The target was a putative Fis-like DNA-binding protein from Gammaproteobacteria.

Target sequence: MDVPSFEQEQSGEPASSGNLASGCVLAESVRNALDQYFETLDGQSSHDLYALVMNEVERPLLACVLERCNGNQSRAAALLGLNRATLRKKLRAHGLISENGHGNGNGAQR

Starting nanobody, numbered sequentially rather than by an antibody scheme: QVQLVETGGGLVQPGGSLRLSCTASGFTVGNYNMTWYRQAPGKQRELVAVIPANSDRTNYTDSVRGRFTISRDNTKNMVYLQMNSLKPEDTAVYYCNVLFRRSWGQGTQVTVSS

Backbone model:
Amino acid sequence: MDVPSFEQEQSGEPASSGNLASGCVLAESVRNALDQYFETLDGQSSHDLYALVMNEVERPLLACVLERCNGNQSRAAALLGLNRATLRKKLRAHGLISENGHGNGNGAQR
Amino acid sequence: QVQLVETGGGLVQPGGSLRLSCTASGFTVGNYNMTWYRQAPGKQRELVAVIPANSDRTNYTDSVRGRFTISRDNTKNMVYLQMNSLKPEDTAVYYCNVLFRRSWGQGTQVTVSS
């Protein structure tokens, strides 16, 4: 079992949230974005937050992988661990390919 | 480049209405979670409304629910905030943005005063 070993100052960090989140780039970015979001709510109610957050994370994930695969949706799907139909649906929803949805340069996105 | 330009602010009496517009360039507003925020003098910027990507399920803070309506027009690449039944506490600079984005435009001033 490979447990990540962080020589970061475990004491004094936001210790109540889980030990590895501090110093992990992705986890820290998500936490910082949500901290700011909740500050702008000032205690008011919110809903659909899961979908809002996942939408903003998913778009760059898919865009970056598709770019690394030179627009090849089959290769991108394999790398992501998604079936191709699922990937195409997500790509259309994010505007990363056109409504006609074929891998020909993802609908003017590059 | 990504740009968001807010317009439509002005001086209005309590109980009045105003429609703010947000013109976007460099991206398609329909594919992003779009937001309106406001900031009154000496206060932190606060969320007002959210319209999610590819959805009509809008969200509002409690203070504006029932009075404000966020909408978008994908053909013009614009986002709107229709503000009705305006109150003095709605006085603020209003900003349009993509949710979680840290860059801000100039905003548009709304002043609700007798």

All structures and binding effects described here were computed, not measured.

## Variant 1

N59T/L99R ranked far worse than the starting design, which remained the parent. Binder L99, in CDR3, had rested against target Y37 and L52, while N59, in CDR2, only grazed target H47 and D48. The variant could not be placed reliably, perhaps because arginine brought a charge into a hydrophobic contact.

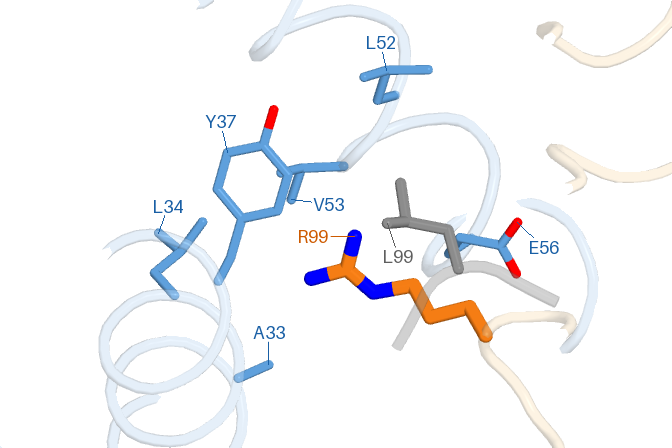
L99R overlaid on the parent's pose near target Y37 and L52, with the old side chain gray, the new one orange and target residues blue. Throughout, dashed lines are the polar contacts of just the one model drawn; the text follows the consensus of the predictions, so the two can differ.

## Variant 2

L99F/R102N was predicted to weaken binding, and no dependable pose emerged. Phenylalanine kept position 99 hydrophobic but may have fitted less well against target Y37 and L52. Binder R102, also in CDR3, had only brushed target Q36.

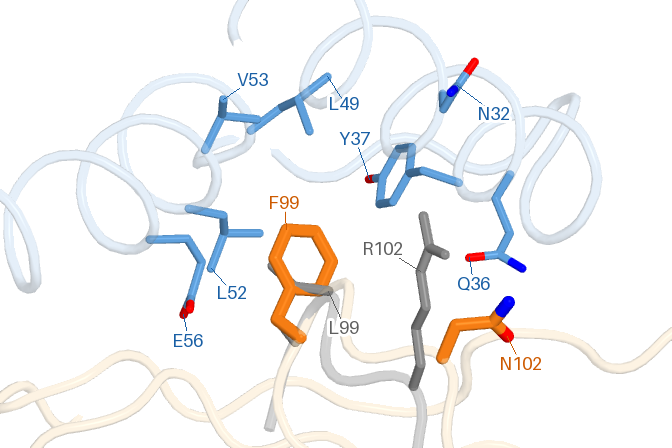
L99F/R102N with target Q36, Y37 and L52.

## Variant 3

The CDR3 pair V98I/L99A ranked worse than the parent, with an uncertain binding mode. Binder V98 had made marginal contact with target E56. Alanine at 99 was probably too short to cover target Y37 and L52 as leucine had.

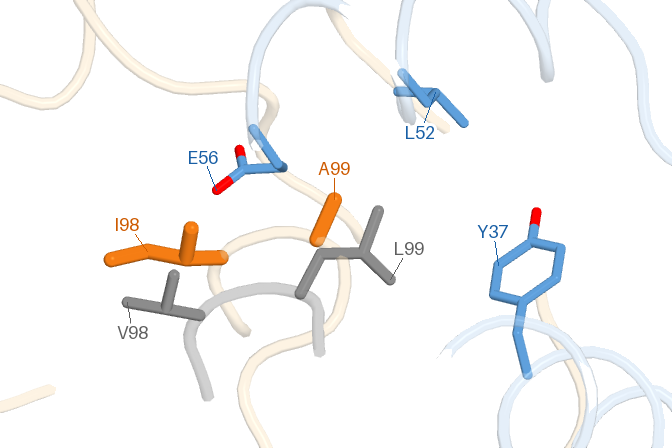
V98I/L99A with target Y37, L52 and E56.

## Variant 4

Y32G/T58I was expected to reduce affinity. Binder Y32, in CDR1, had lain against target R59, whereas T58, in CDR2, had no persistent contact. Glycine removed the ring and may have loosened the loop, although no reliable pose was available to show this.

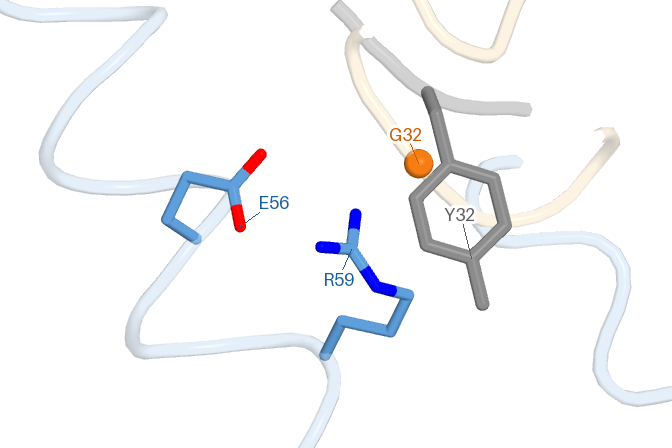
Y32G with target E56 and R59.

## Variant 5

N31Y/L99Y was predicted to diminish binding. In the parent, CDR1 residue N31 made a backbone hydrogen bond to target R59 and leaned on H94. The variant's placement was uncertain; either tyrosine could have been responsible, with the one at 99 adding bulk and a hydroxyl to a hydrophobic site.

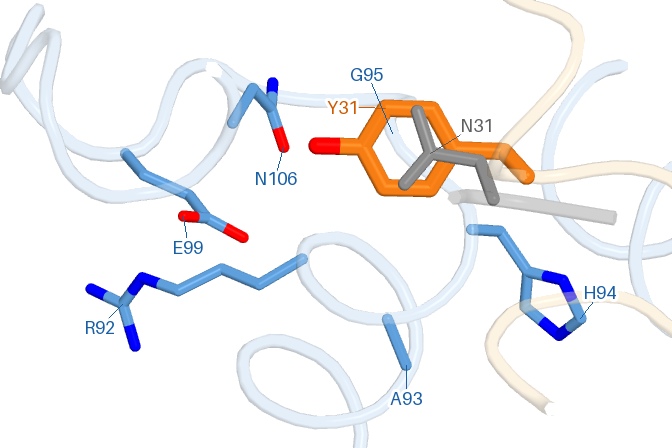
N31Y with target A93, H94 and G95.

## Variant 6

A53G/L99A ranked far worse and gave no convincing complex. Binder A53, in CDR2, had scarcely reached target N55, so losing the leucine's packing against target Y37 and L52 seemed the likelier cause.

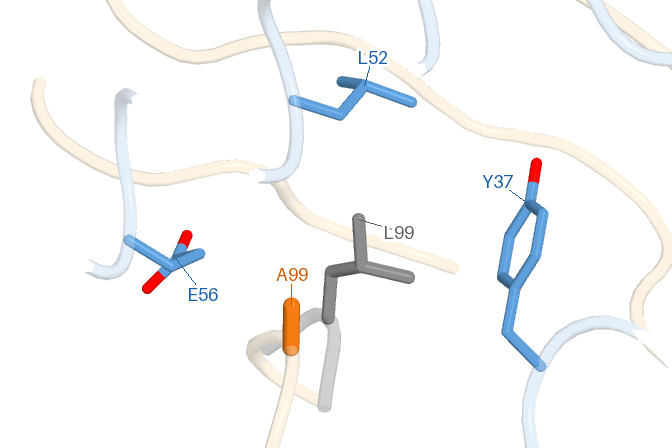
L99A overlaid on the parent's pose near target Y37 and L52.

## Variant 7

N31D/N59D was predicted to weaken binding greatly, and its pose was unresolved. Both mutations turned neutral amides into negative charges. An aspartate at binder position 59 may have been repelled by target D48, while one at 31 may have been costly to desolvate beside target H94.

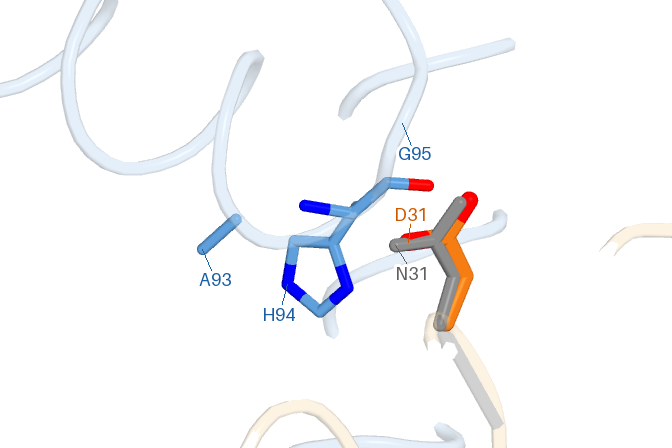
N31D overlaid on the parent's pose near target A93, H94 and G95.

## Variant 8

N31Y/A53G was predicted to strengthen binding and became the parent. Binder Y31 kept the backbone hydrogen bond to target R59 and extended its packing from H94 to A93 and G95. Binder G53 gave up the faint contact with target N55. The broad ring across the end of the target helix plausibly helped, although neither mutation was tested alone. Each had previously lost when paired with an L99 mutation, which pointed to position 99 as the earlier liability.

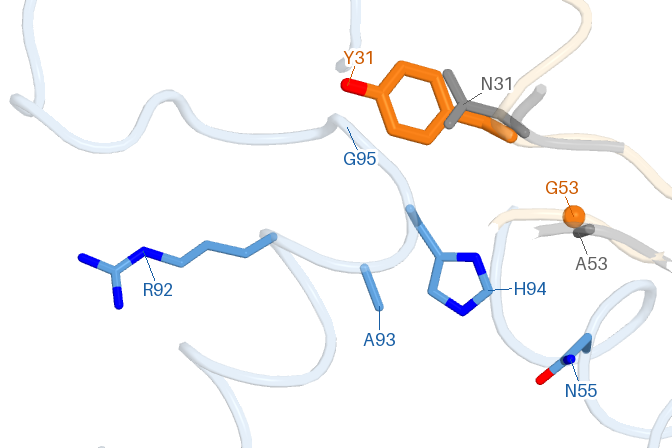
N31Y/A53G with target N55, A93, H94 and G95.

## Variant 9

Y32W/N33R ranked far worse than the new parent and could not be positioned with confidence. Binder N33, in CDR1, had hydrogen-bonded to target E56 and the L52 backbone while packing against both residues. Arginine was probably too long for this network, and tryptophan may also have disturbed the contact with target R59.

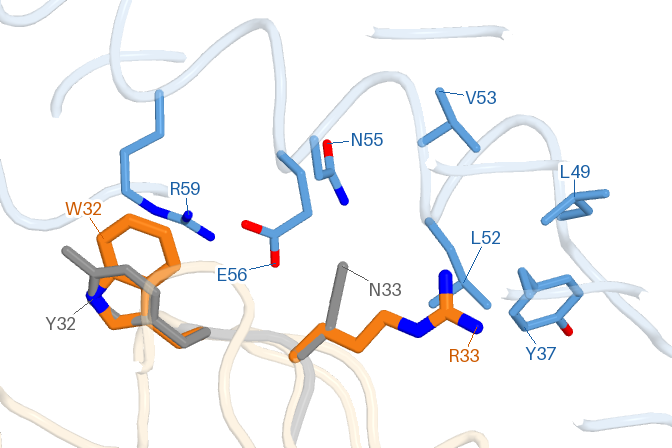
Y32W/N33R overlaid on the parent's pose near target L52, E56 and R59.

## Variant 10

S55T/F100W was expected to enhance affinity and was carried forward. In CDR3, W100 retained the phenylalanine's contacts with target A33, Y37, V53 and E56, reached L52, and hydrogen-bonded to the A33 backbone. The larger indole, with its NH donor, probably outweighed the loss of a backbone hydrogen bond between binder N33 and target E56. CDR2 position 55 made no lasting contact before or after.

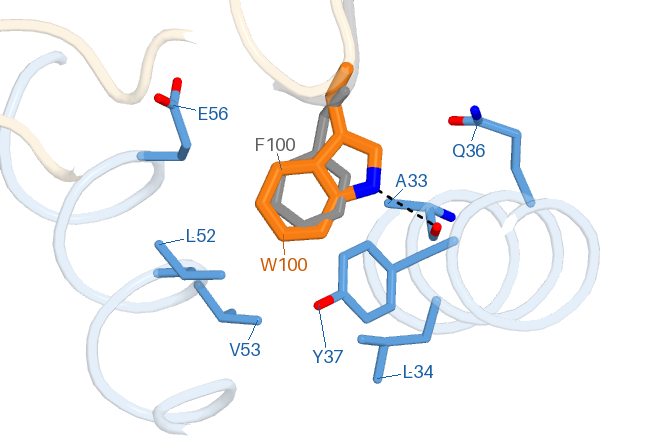
F100W with target A33, Y37, L52, V53 and E56.

## Variant 11

Y31N/W100L was predicted to diminish binding sharply, leaving no trustworthy pose. Both recently gained rings were removed. Asparagine presumably covered less of target A93 to G95, and leucine could offer neither the indole's breadth nor its hydrogen bond to target A33.

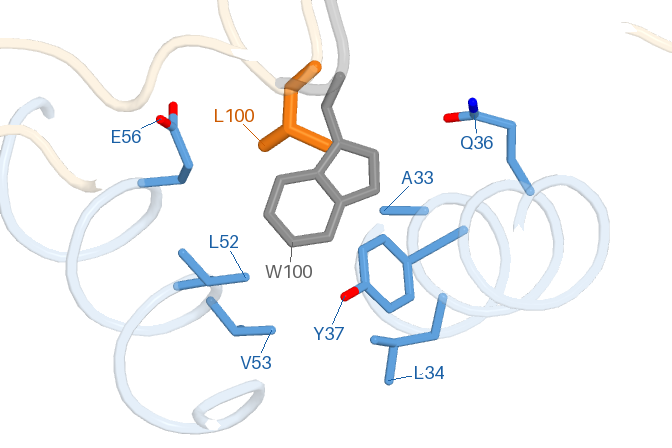
W100L overlaid on the parent's pose near target A33, Y37 and V53.

## Variant 12

Y31L/Y32H ranked worse. Binder L31 kept the backbone bond to target R59 and the contact with G95 but lost A93 and H94, while binder H32 still lay against R59. Packing also disappeared between binder L47 and target L41, and between binder N54 and target A93. Leucine appeared to cover the helix end less well than tyrosine.

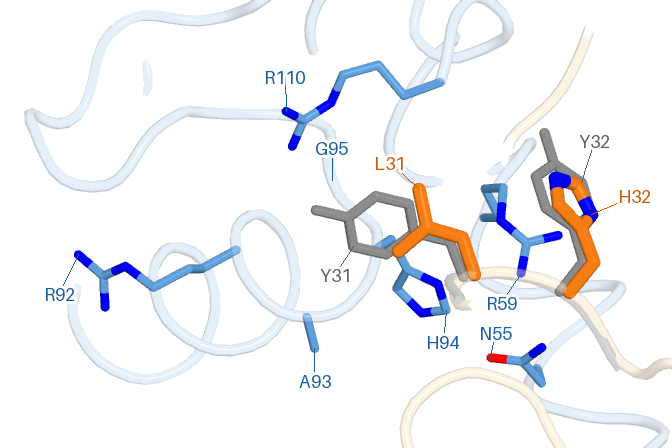
Y31L/Y32H with target R59, A93, H94 and G95.

## Variant 13

N33M/N54G was expected to reduce affinity substantially, and the complex was poorly defined. Binder N33 had hydrogen-bonded to target N55, E56 and the L52 backbone, a role that methionine's side chain could not fill. Glycine may also have forfeited the packing and hydrogen bond between CDR2 residue N54 and target A93.

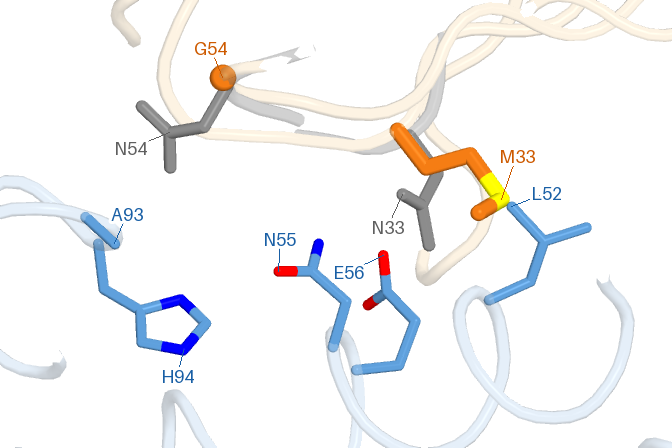
N33M/N54G overlaid on the parent's pose near target L52, N55, E56 and A93.

## Variant 14

P52I/S103N was predicted to boost binding and became the parent. In CDR2, I52 preserved the proline's contact with target L52 and also reached D48, while binder N59 gained a hydrogen bond to D48. CDR3 position 103 had no stable contact in either form, so improved packing around the branched isoleucine was the likelier explanation.

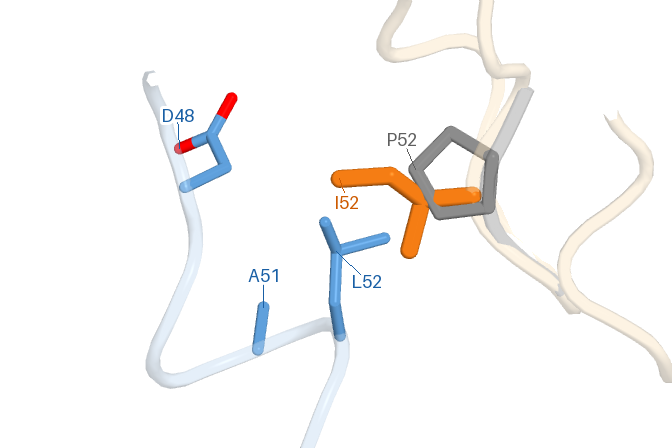
P52I with target D48, A51 and L52.

## Variant 15

I52Y/L99R ranked far worse, with no reliable placement. Both original aliphatic side chains had packed against target L52. A bulky ring and a charged group probably suited that hydrophobic surface poorly, though their effects could not be separated.

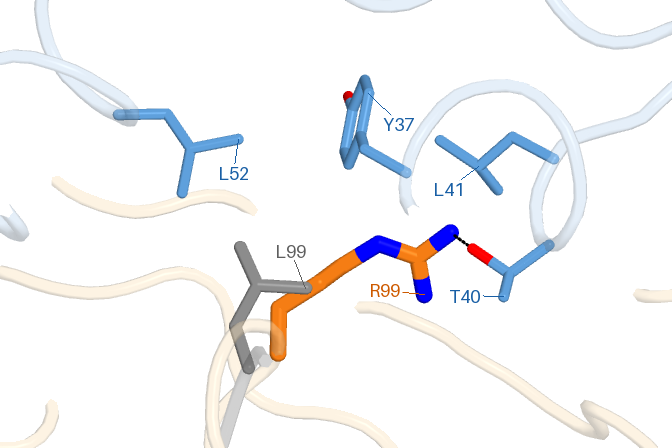
L99R with target Y37, T40, L41 and L52.

## Variant 16

R57H/N59Q was predicted to weaken binding. CDR2 residue R57 had formed a salt bridge with target D48, which the shorter, mostly neutral histidine hardly reached. Binder Q59 exchanged the D48 hydrogen bond and H47 packing for hydrogen bonds to target Y37 and the H47 backbone. These apparently did not compensate for releasing D48.

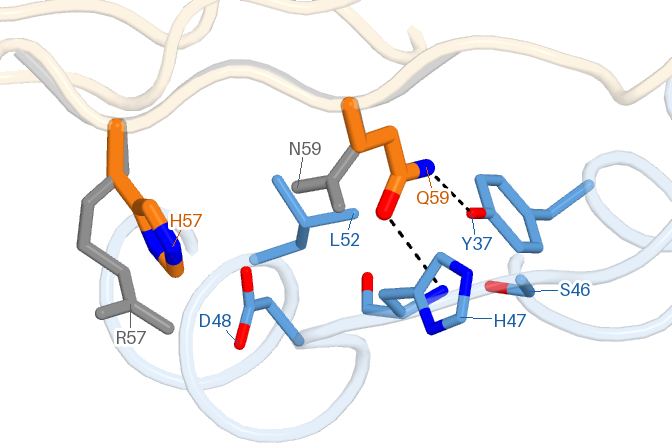
R57H/N59Q with target Y37, H47 and D48.

## Variant 17

N33G/L99Q was expected to reduce affinity greatly, and its binding mode was unclear. Glycine removed the amide that had engaged target E56 and the L52 backbone, while glutamine put a polar group where leucine had met target Y37 and L52. Either could have accounted for the decline.

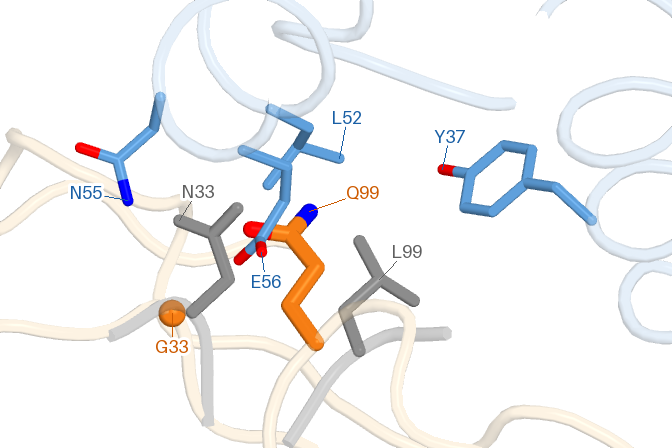
N33G/L99Q overlaid on the parent's pose near target Y37, L52 and E56.

## Variant 18

N59R/L99K ranked far worse and yielded no credible pose. Arginine might have complemented target D48 in charge, but was perhaps too long to replace the asparagine beside target H47. Lysine at 99 probably imposed the cost of burying a charge against target Y37 and L52.

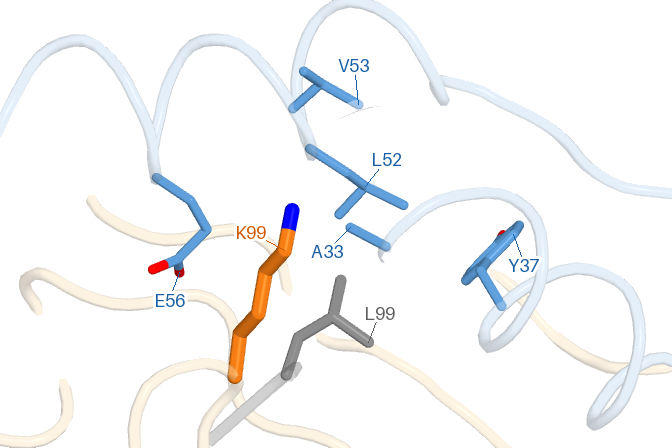
L99K overlaid on the parent's pose near target Y37, L52 and V53.

## Final design and target preferences

The best design was variant 14, carrying N31Y/P52I/A53G/S55T/F100W/S103N. It ranked far better than the start, and its interface was predicted with moderate confidence.

Final sequence: QVQLVETGGGLVQPGGSLRLSCTASGFTVGYYNMTWYRQAPGKQRELVAVIIGNTDRTNYTDSVRGRFTISRDNTKNMVYLQMNSLKPEDTAVYYCNVLWRRNWGQGTQVTVSS

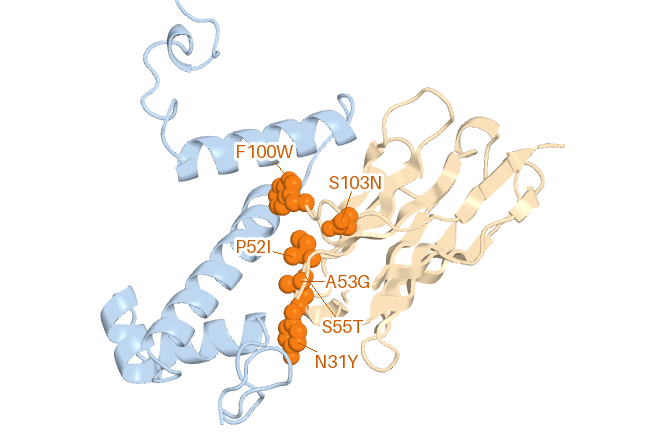
The final complex, with the target pale blue, the binder pale orange and side chains that differ from the start shown as orange spheres.

The predictions favored a hydrophobic center against target A33, Y37, L52 and V53, built from leucine at binder position 99, tryptophan at 100 and isoleucine at 52. Around it, they favored tyrosines at 31, over target A93 to G95, and at 32, against target R59. The preferred polar partners were a compact amide at 33 for target E56 and the L52 backbone, and binder R57 and N59 for target D48. Binder framework residues Y37, L47 and T61 to S63 contacted the target between T40 and S45 but were never varied.

Because mutations always came in pairs, these individual preferences remained inferences. The predictions argued against removing the rings at binder positions 31, 32 or 100, replacing N33, or giving up the bonds to target D48. Above all, they favored keeping binder L99, since every variant with a smaller, aromatic, polar or charged residue there ranked worse.